# Editing a nanobody against a bacterial toxin

The target was the toxin component of a toxin-antitoxin system from Actinomycetota, possibly a single domain of it.

Target sequence: MNVLGEVLVEPNALKHGLSPEEVRYAWDTPIACRQRNGQDDPPIWIAVGVLPDGRLAELVAFEDRQGRWRVFHAMTPPTKKFQRELRLNRR

Starting nanobody: QVQLVESGGGSVQAGGSLRLSCAASGYSISDYNMAWFRQAPGKGDERVAVIYSVFGSTNYADSVKGRFTISQDNAKNTVYLQMNSLKPEDTALYYCASTPISGSVDDPDNWGQGTQVTVSS

Computed backbone of the complex, before any changes:
């Protein structure tokens, strides 16, 4: 994951019980990431990252106009659909 | 459990307007991205409009920009498509769809049954 920009955790990302610190940590510790295909505006980025306790989390973010990453969804464990979109379960 | 039910379709002359409604039940649309798709005879599905609940932003297919407006009313758990300046090529089955905010709006989890829009010249 690119860490050139500041990372902001949007309130919506906290809905599933992860703290801002956990979300930021997982965003900075990805095992996979990609820009979502499609015509999203702004472009959407998805990732699976590692939480401080070793669990995996799914993360969704966009880069704002100031170059900051805004994580607006974070949840553990990642869903199967999310993992397929990231191609984590290719078998 | 979860359902999306469209209404408001019908026949209209070119240049006219229609407003489609999509009532959701079984979940809150504020937790989802909502979209309108259409399927014309002999053509594949086209996503015509999306509203991203987290951002409050919208996106439109080029073919409908400036003519169609997507909106939502969270209190009524309903999403709308206002269609103005309708053209015969807008004739299609229109259906709404929902995607979790974590998912791709091009691969929705839930679909409505659709409502027919027919635009005569």
């Amino acid at each position: 994951m690119n860490v050139l920009g500041e990372v902001l955790v949007e309130p919506n990302a906290l809905k599933h019980g992860l703290s801002p610190e956990e979300v930021r940590y997982a965003w900075d510790t990805p095992i996979a990431c990609r820009q979502r295909n499609g015509q999203d505006d702004p472009p959407i980025w998805i990732a699976v990252g590692v939480l401080p306790d070793g669990r995996l989390a799914e993360l969704v973010a966009f880069e704002d106009r100031q170059g900051r990453w805004r994580v607006f969804h974070a949840m553990t464990p990642p869903t199967k659909k999310f993992q397929r979109e990231l191609r984590l379960n290719r078998r | 459990q979860v359902q999306l039910v469209e209404s408001g379709g019908g026949s209209v002359q070119a240049g006219g307007s229609l407003r489609l409604s999509c009532a959701a039940s079984g979940y809150s649309i504020s937790d989802y991205n909502m979209a309108w798709f259409r399927q014309a005879p002999g053509k594949g599905d086209e996503r015509v409009a999306v509203i991203y609940s987290v951002f409050g932003s919208t996106n439109y297919a080029d073919s409908v920009k400036g003519r169609f407006t997507i909106s939502q009313d969270n209190a009524k758990n309903t999403v709308y498509l206002q269609m103005n300046s309708l053209k015969p090529e807008d004739t299609a089955l229109y259906y709404c769809a929902s995607t979790p905010i974590s998912g791709s709006v091009d691969d929705p989890d839930n679909w409505g049954q659709g409502t027919q829009v027919t635009v005569s010249s």

The site combined a hydrophobic patch (Pro42, Ile44, Phe62, Phe72) with charged residues, including Arg36, Asp40 and Lys81. The nanobody initially reached the patch through its CDR2 loop, and Arg36 and Lys81 through CDR3. Residues are numbered sequentially along each chain, not by an antibody scheme.

All structures and binding outcomes were computed, not measured. Each trial edited the best nanobody so far, called the template, and was compared with it.

## Trial 1: V54I + S104N

Against the target, V54I + S104N was predicted to outperform the template, and replaced it. In CDR2, Ile54 kept valine's contact with target Phe72 and also reached target Asn12. In CDR3, Asn104 lay against target Arg36 as serine had, adding a hydrogen bond to target Glu85. Either longer side chain could have helped.

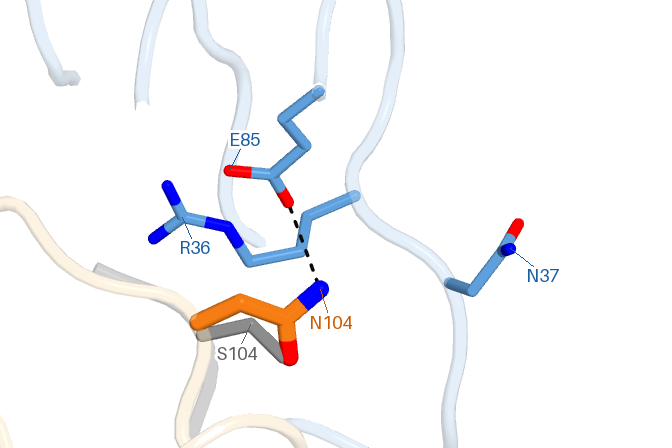
S104N near target Arg36, Asn37 and Glu85, with the old side chain gray, the new one orange and target residues blue. Each close-up shows one of several predicted models, with close polar atoms joined by dashes; the discussion ignores those that don't recur across predictions.

## Trial 2: N59H + N104Y

With N59H + N104Y applied, predicted binding weakened sharply, and no reliable pose emerged. Binder Asn59, in CDR2, had hydrogen-bonded to the backbone of target Gln39, and Asn104 to target Glu85. Rings may have suited these polar contacts poorly.

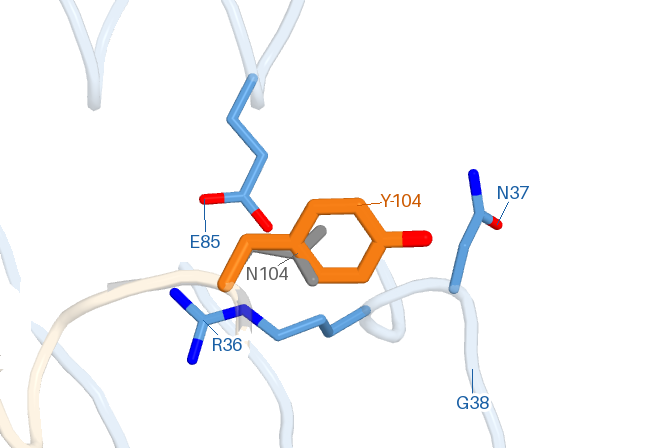
N104Y near target Arg36, Asn37 and Glu85.

## Trial 3: I101P + N104S

Given I101P + N104S, predicted affinity fell steeply, with no dependable placement. Binder Ile101 had rested against target Phe72. Proline may have distorted CDR3, while serine had earlier lacked Asn104's bond to target Glu85.

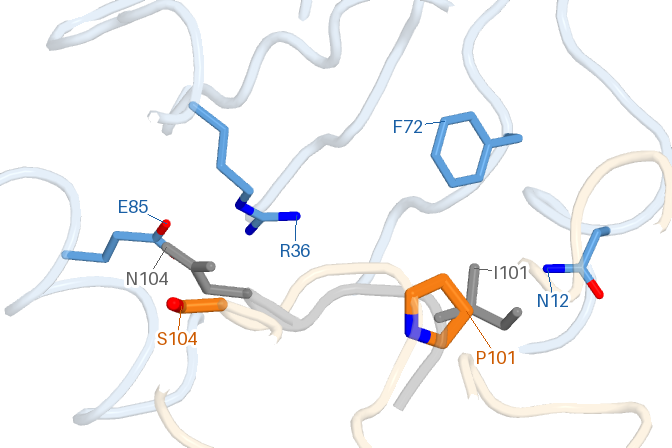
N104S and I101P laid onto the template's pose, near target Asn12, Arg36, Phe72 and Glu85.

## Trial 4: Y52A + I101F

For Y52A + I101F, the computed verdict was strongly unfavorable, and the pose was uncertain. In CDR2, Tyr52 had touched and hydrogen-bonded to target Asp40, a bond alanine cannot make. Phe101 may also have crowded target Phe72.

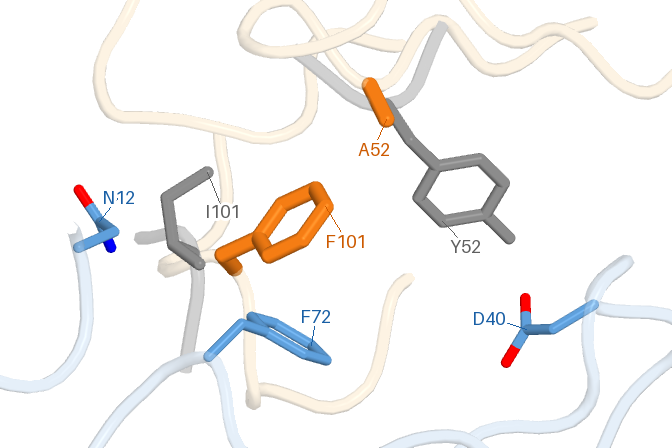
I101F and Y52A laid onto the template's pose, near target Asn12, Asp40 and Phe72.

## Trial 5: P100E

In this binder, P100E greatly boosted predicted binding and became the template. Neither residue at this CDR3 position steadily touched the target. Elsewhere, framework Arg47 gained a salt bridge to target Asp40, binder Tyr52 reached target Ile44, and binder Asn59 traded target Gln39 for Asp40. Binder Asp107 loosened against target Lys81 but kept its salt bridge. Replacing the rigid proline may have let the nanobody settle differently.

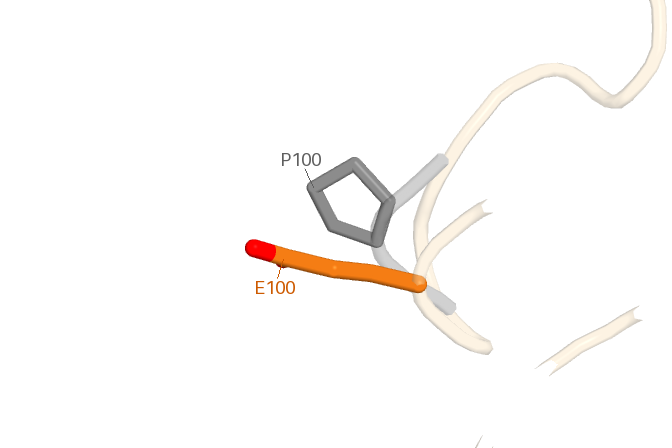
P100E, with no target residue close enough to draw.

## Trial 6: Y52L + I54T + N104R

The predicted effect of Y52L + I54T + N104R was heavily unfavorable, leaving no trustworthy pose. Leucine lacked Tyr52's hydroxyl for target Asp40, threonine was more polar than Ile54 beside target Phe72, and Arg104 might have repelled target Arg36.

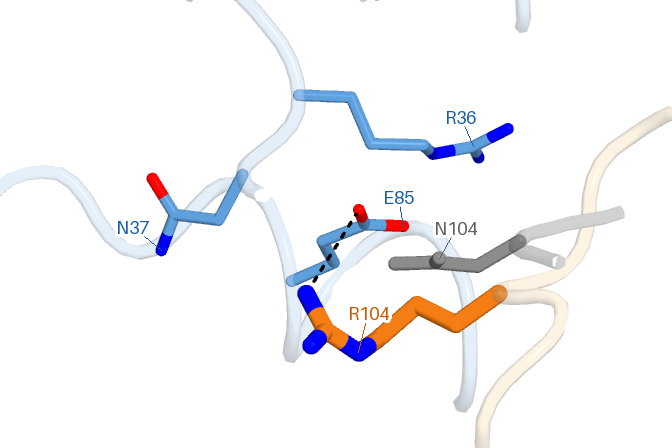
N104R near target Arg36, Asn37 and Glu85.

## Trial 7: F55I

The F55I variant was modelled as about on par with the template, which stayed. Like phenylalanine, Ile55 in CDR2 touched target Pro42, Ile44 and Phe62, suggesting that this hydrophobic patch did not require an aromatic partner.

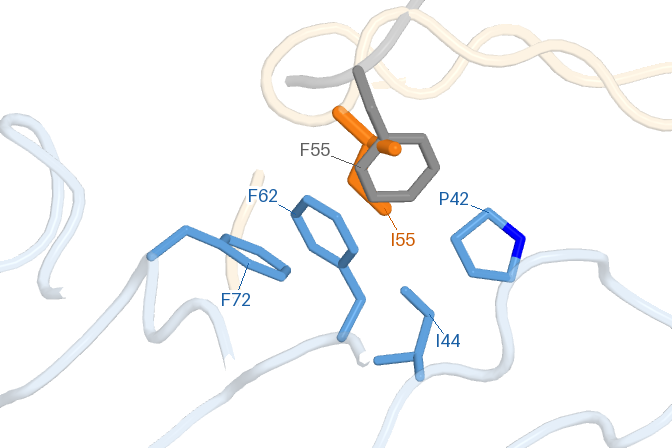
F55I near target Pro42, Ile44, Phe62 and Phe72.

## Trial 8: I54V + T58S

Under I54V + T58S, binding was expected to weaken greatly. Val54 still touched target Phe72, and neither residue at CDR2 position 58 steadily met the target. However, the contacts gained in trial 5, including binder Arg47's salt bridge, disappeared. Trimming these side chains may have changed how CDR2 sat.

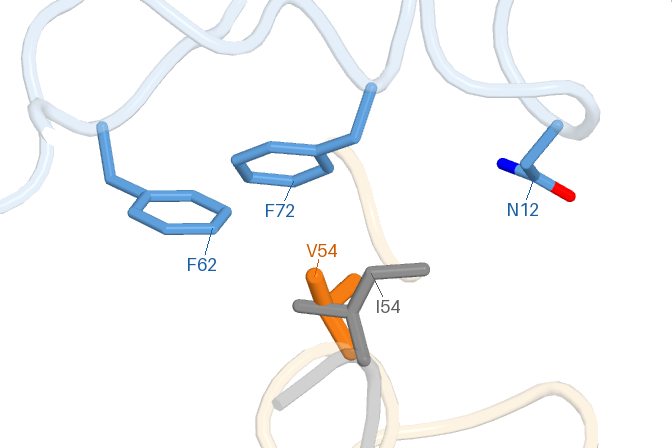
I54V near target Asn12, Phe62 and Phe72.

## Trial 9: I101L

With I101L, predicted affinity stayed roughly put, and the template stood. Where isoleucine had rested on target Phe72, leucine only grazed it and target Asn12. New hydrogen bonds from binder Asn104 and Asp106 to target Asn37 may have compensated.

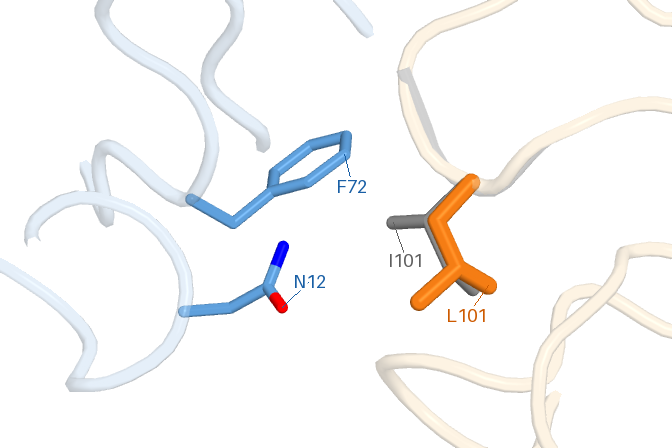
I101L near target Asn12 and Phe72.

## Trial 10: Y52P + N59R + N104L

Y52P + N59R + N104L drew a very unfavorable computed verdict and no credible pose. Proline and leucine could not reproduce the side-chain hydrogen bonds to target Asp40 and Glu85. Arginine was also much longer than Asn59, which had bonded to the backbone of target Asp41.

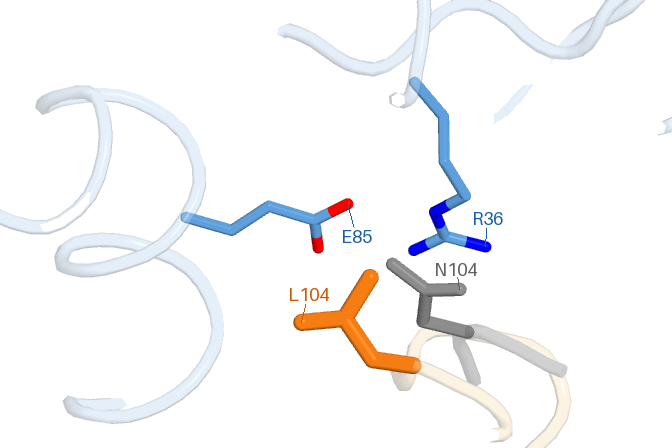
N104L near target Arg36 and Glu85.

## Trial 11: S57G + S102A

S57G + S102A sharply reduced predicted binding. In CDR3, Ala102 preserved serine's backbone bond to target Arg36 and contact with target His73. In CDR2, Gly57 lost serine's hydrogen bond to the backbone of target Asp41, as did binder Asn59. The visible losses pointed to CDR2, though neither edit was tested alone.

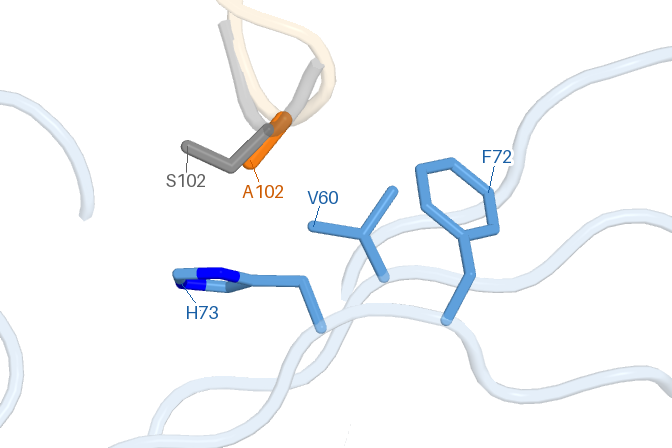
S102A near target Val60, Phe72 and His73.

## Trial 12: F55V + S102D

The modelled effect of F55V + S102D was strongly unfavorable. Val55 kept target Phe62 and reached Phe72, but gave up Pro42 and Ile44. Asp102 retained serine's contacts but brought a negative charge close to target Glu58, a plausible source of repulsion.

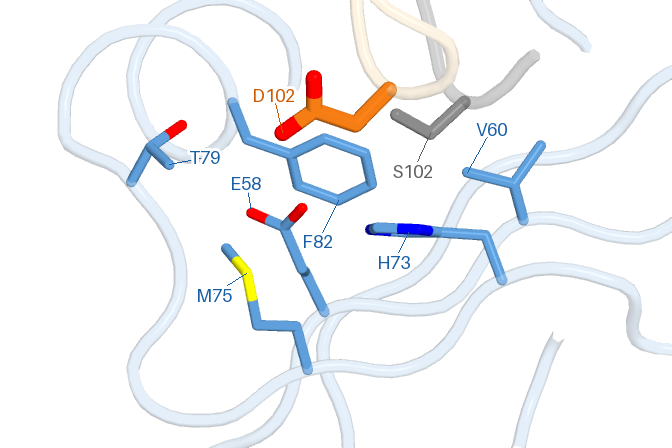
S102D near target Glu58, Val60, His73 and Phe82.

## Trial 13: F55V + T58L + I101L

F55V + T58L + I101L was predicted to perform better than the template, and took its place. Val55 touched target Pro42 and Phe62 but lost Ile44, Leu58 made no steady target contact, and Leu101 only brushed target Asn12 and Phe72. Binder Ile54 regained target Asn12, and binder Asp106 bonded to target Asn37. Both contacts had also appeared in neutral trials, so they did not explain the gain. Valine's acceptability here cast suspicion on Asp102 in trial 12.

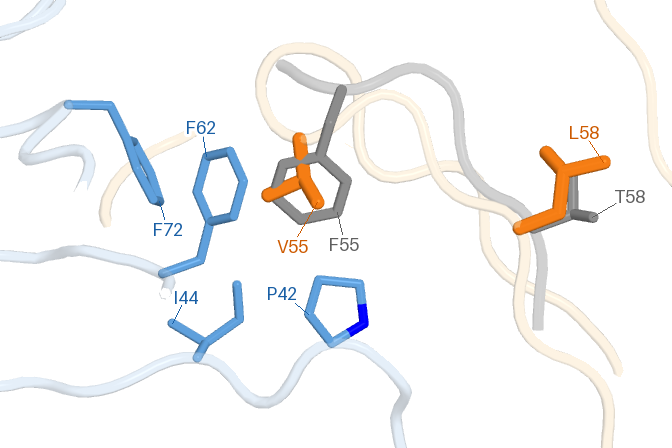
F55V and T58L, with target Pro42, Ile44, Phe62 and Phe72.

## Trial 14: N59H + S102Q + N104M

With N59H + S102Q + N104M applied, predicted binding weakened greatly and the pose shifted. His59 left target Asp40 but still bonded to Asp41, Gln102 additionally reached target Val60, and Met104 lost the bond to target Glu85. Binder Arg47 and Tyr52 both lost their polar links to target Asp40, which the new packing apparently could not offset.

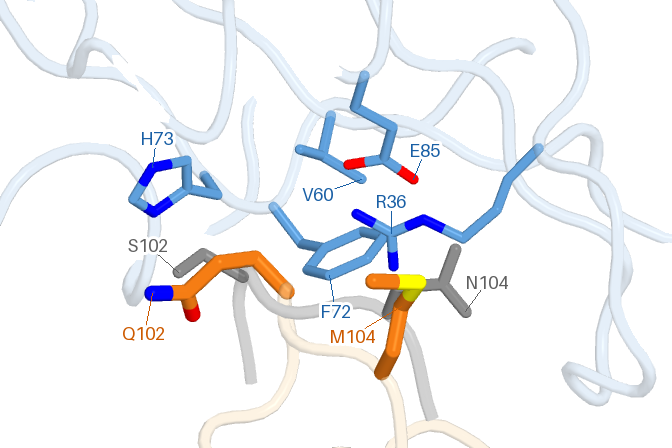
S102Q and N104M near target Arg36, Val60, His73 and Glu85.

## Trial 15: V55Y

After V55Y, predicted affinity dropped steeply. Tyrosine touched target Pro42 and Phe62 just as valine had, so the contacts did not explain the loss. Since phenylalanine had been tolerated earlier, the polar hydroxyl was a likelier cause than the ring.

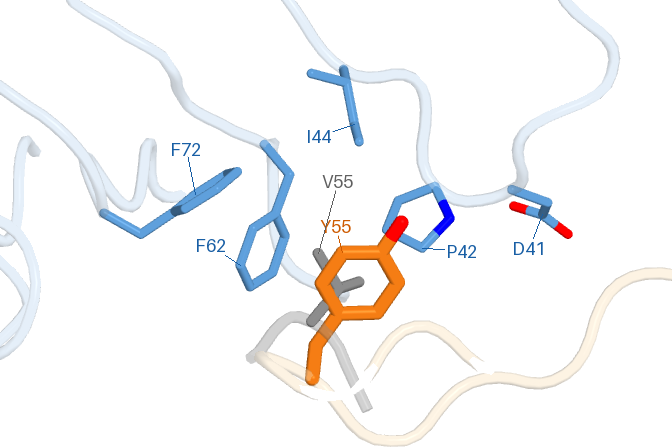
V55Y near target Pro42, Ile44, Phe62 and Phe72.

## Trial 16: V55L + V105L + D106I

For V55L + V105L + D106I, the computed verdict was very unfavorable, with no convincing pose. Leu55 kept a hydrophobic side chain where valine had met target Pro42 and Phe62. In CDR3, Val105 had only skimmed target Asp40, while isoleucine could not replace Asp106's side-chain bonding near target Asn37. Their separate effects remained unknown.

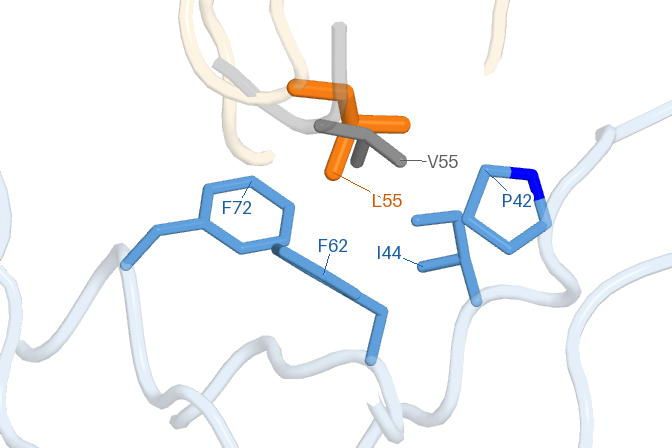
V55L near target Pro42, Ile44, Phe62 and Phe72.

## Trial 17: D106Y

D106Y greatly reduced predicted binding. Tyrosine leaned against target Asn37 instead of hydrogen-bonding to it, and bonded to target Gln39, while binder Tyr52 lost target Ile44. Earlier templates had managed without the Asn37 bond, so added bulk or lost charge may also have mattered.

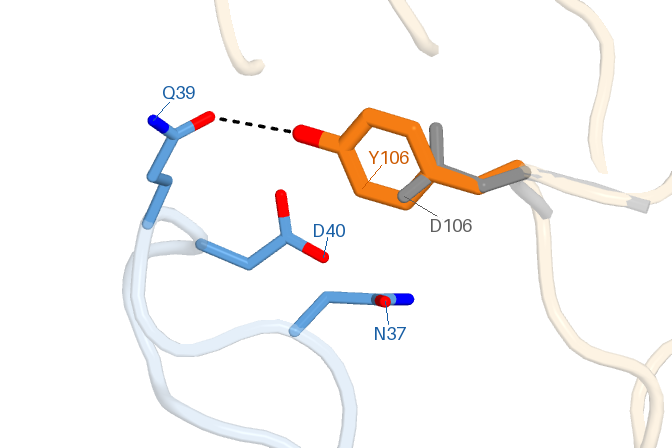
D106Y near target Asn37, Gln39 and Asp40.

## Trial 18: N59L + N104D + D107E

The predicted effect of N59L + N104D + D107E was strongly unfavorable. Leu59 touched target Asp40 and Asp41 without asparagine's hydrogen bond. Asp104 exchanged the bond to target Glu85 for a close like charge. Glu107, though still acidic, lost the salt bridge and scarcely met target Lys81. Any of these could have contributed.

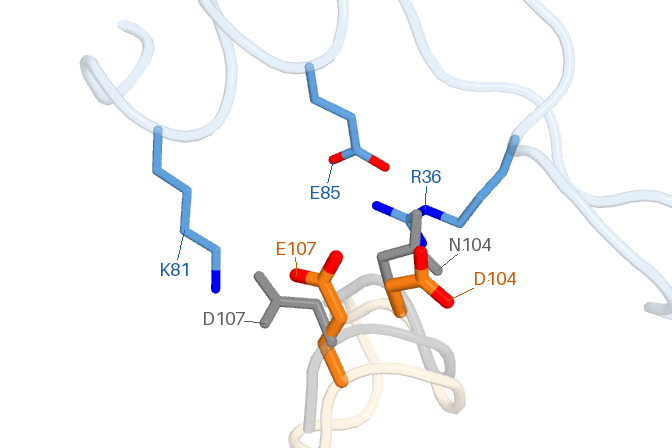
N104D and D107E near target Arg36, Lys81 and Glu85.

## Trial 19: V50I + I54V + G103E

V50I + I54V + G103E was predicted to perform far worse than the template. Ile50 in CDR2, like valine, only grazed target Asp40. Val54 kept target Phe72 but exchanged Asn12 for Phe62. Glu103 preserved glycine's backbone bond to target Arg36 and added a salt bridge to target Lys81, while binder Asp106 lost target Asn37. Losing glycine's flexibility or shortening Ile54 may have outweighed the new bridge.

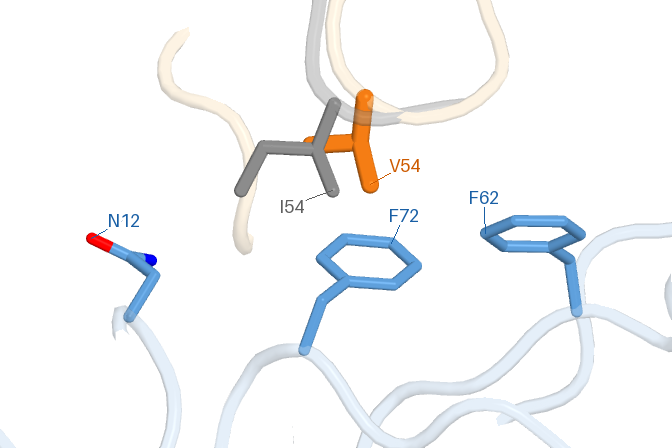
I54V near target Asn12, Phe62 and Phe72.

## The final design

The best design came from trial 13 and carried V54I + F55V + T58L + P100E + I101L + S104N. It was predicted to bind far better than the starting nanobody, with a confidently modelled interface.

Final nanobody: QVQLVESGGGSVQAGGSLRLSCAASGYSISDYNMAWFRQAPGKGDERVAVIYSIVGSLNYADSVKGRFTISQDNAKNTVYLQMNSLKPEDTALYYCASTELSGNVDDPDNWGQGTQVTVSS

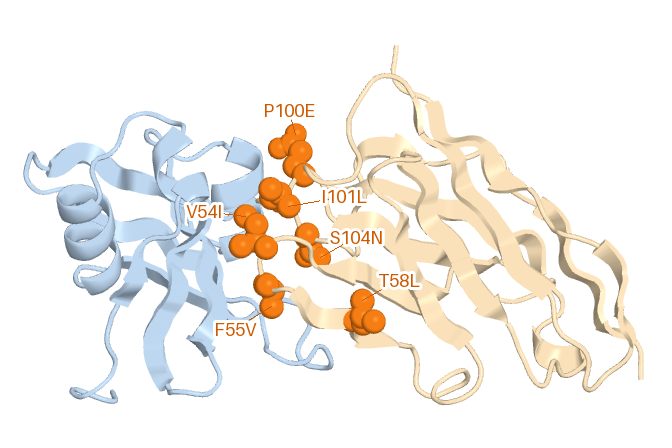
The final complex, with the target pale blue, the binder pale orange and side chains that differ from the start as orange spheres.

## What this target wants from a binder

At the target's hydrophobic patch, the predictions favored nonpolar CDR2 side chains: Ile54 against Phe72 and Asn12, and Val55 against Pro42 and Phe62. Isoleucine and phenylalanine were also tolerated at binder position 55. Around target Asp40 and Asp41, they favored hydrogen-bond donors and positive charge, supplied by binder Tyr52, Asn59 and Arg47.

In CDR3, they favored small Ser102 and Gly103, whose backbones bonded to target Arg36. Neutral, polar Asn104 suited target Glu85, while the short acids Asp106 and Asp107 suited target Asn37 and Lys81. The clearest single gain came from glutamate replacing proline at binder position 100, without any steady target contact of its own.

The predictions argued most directly against tyrosine at binder positions 55 and 106. Less certainly, because those edits came in combinations, they disfavored acids at 102 or 104 near the target's glutamates, a return to valine at 54, and replacement of Tyr52, Asn59 or Asn104.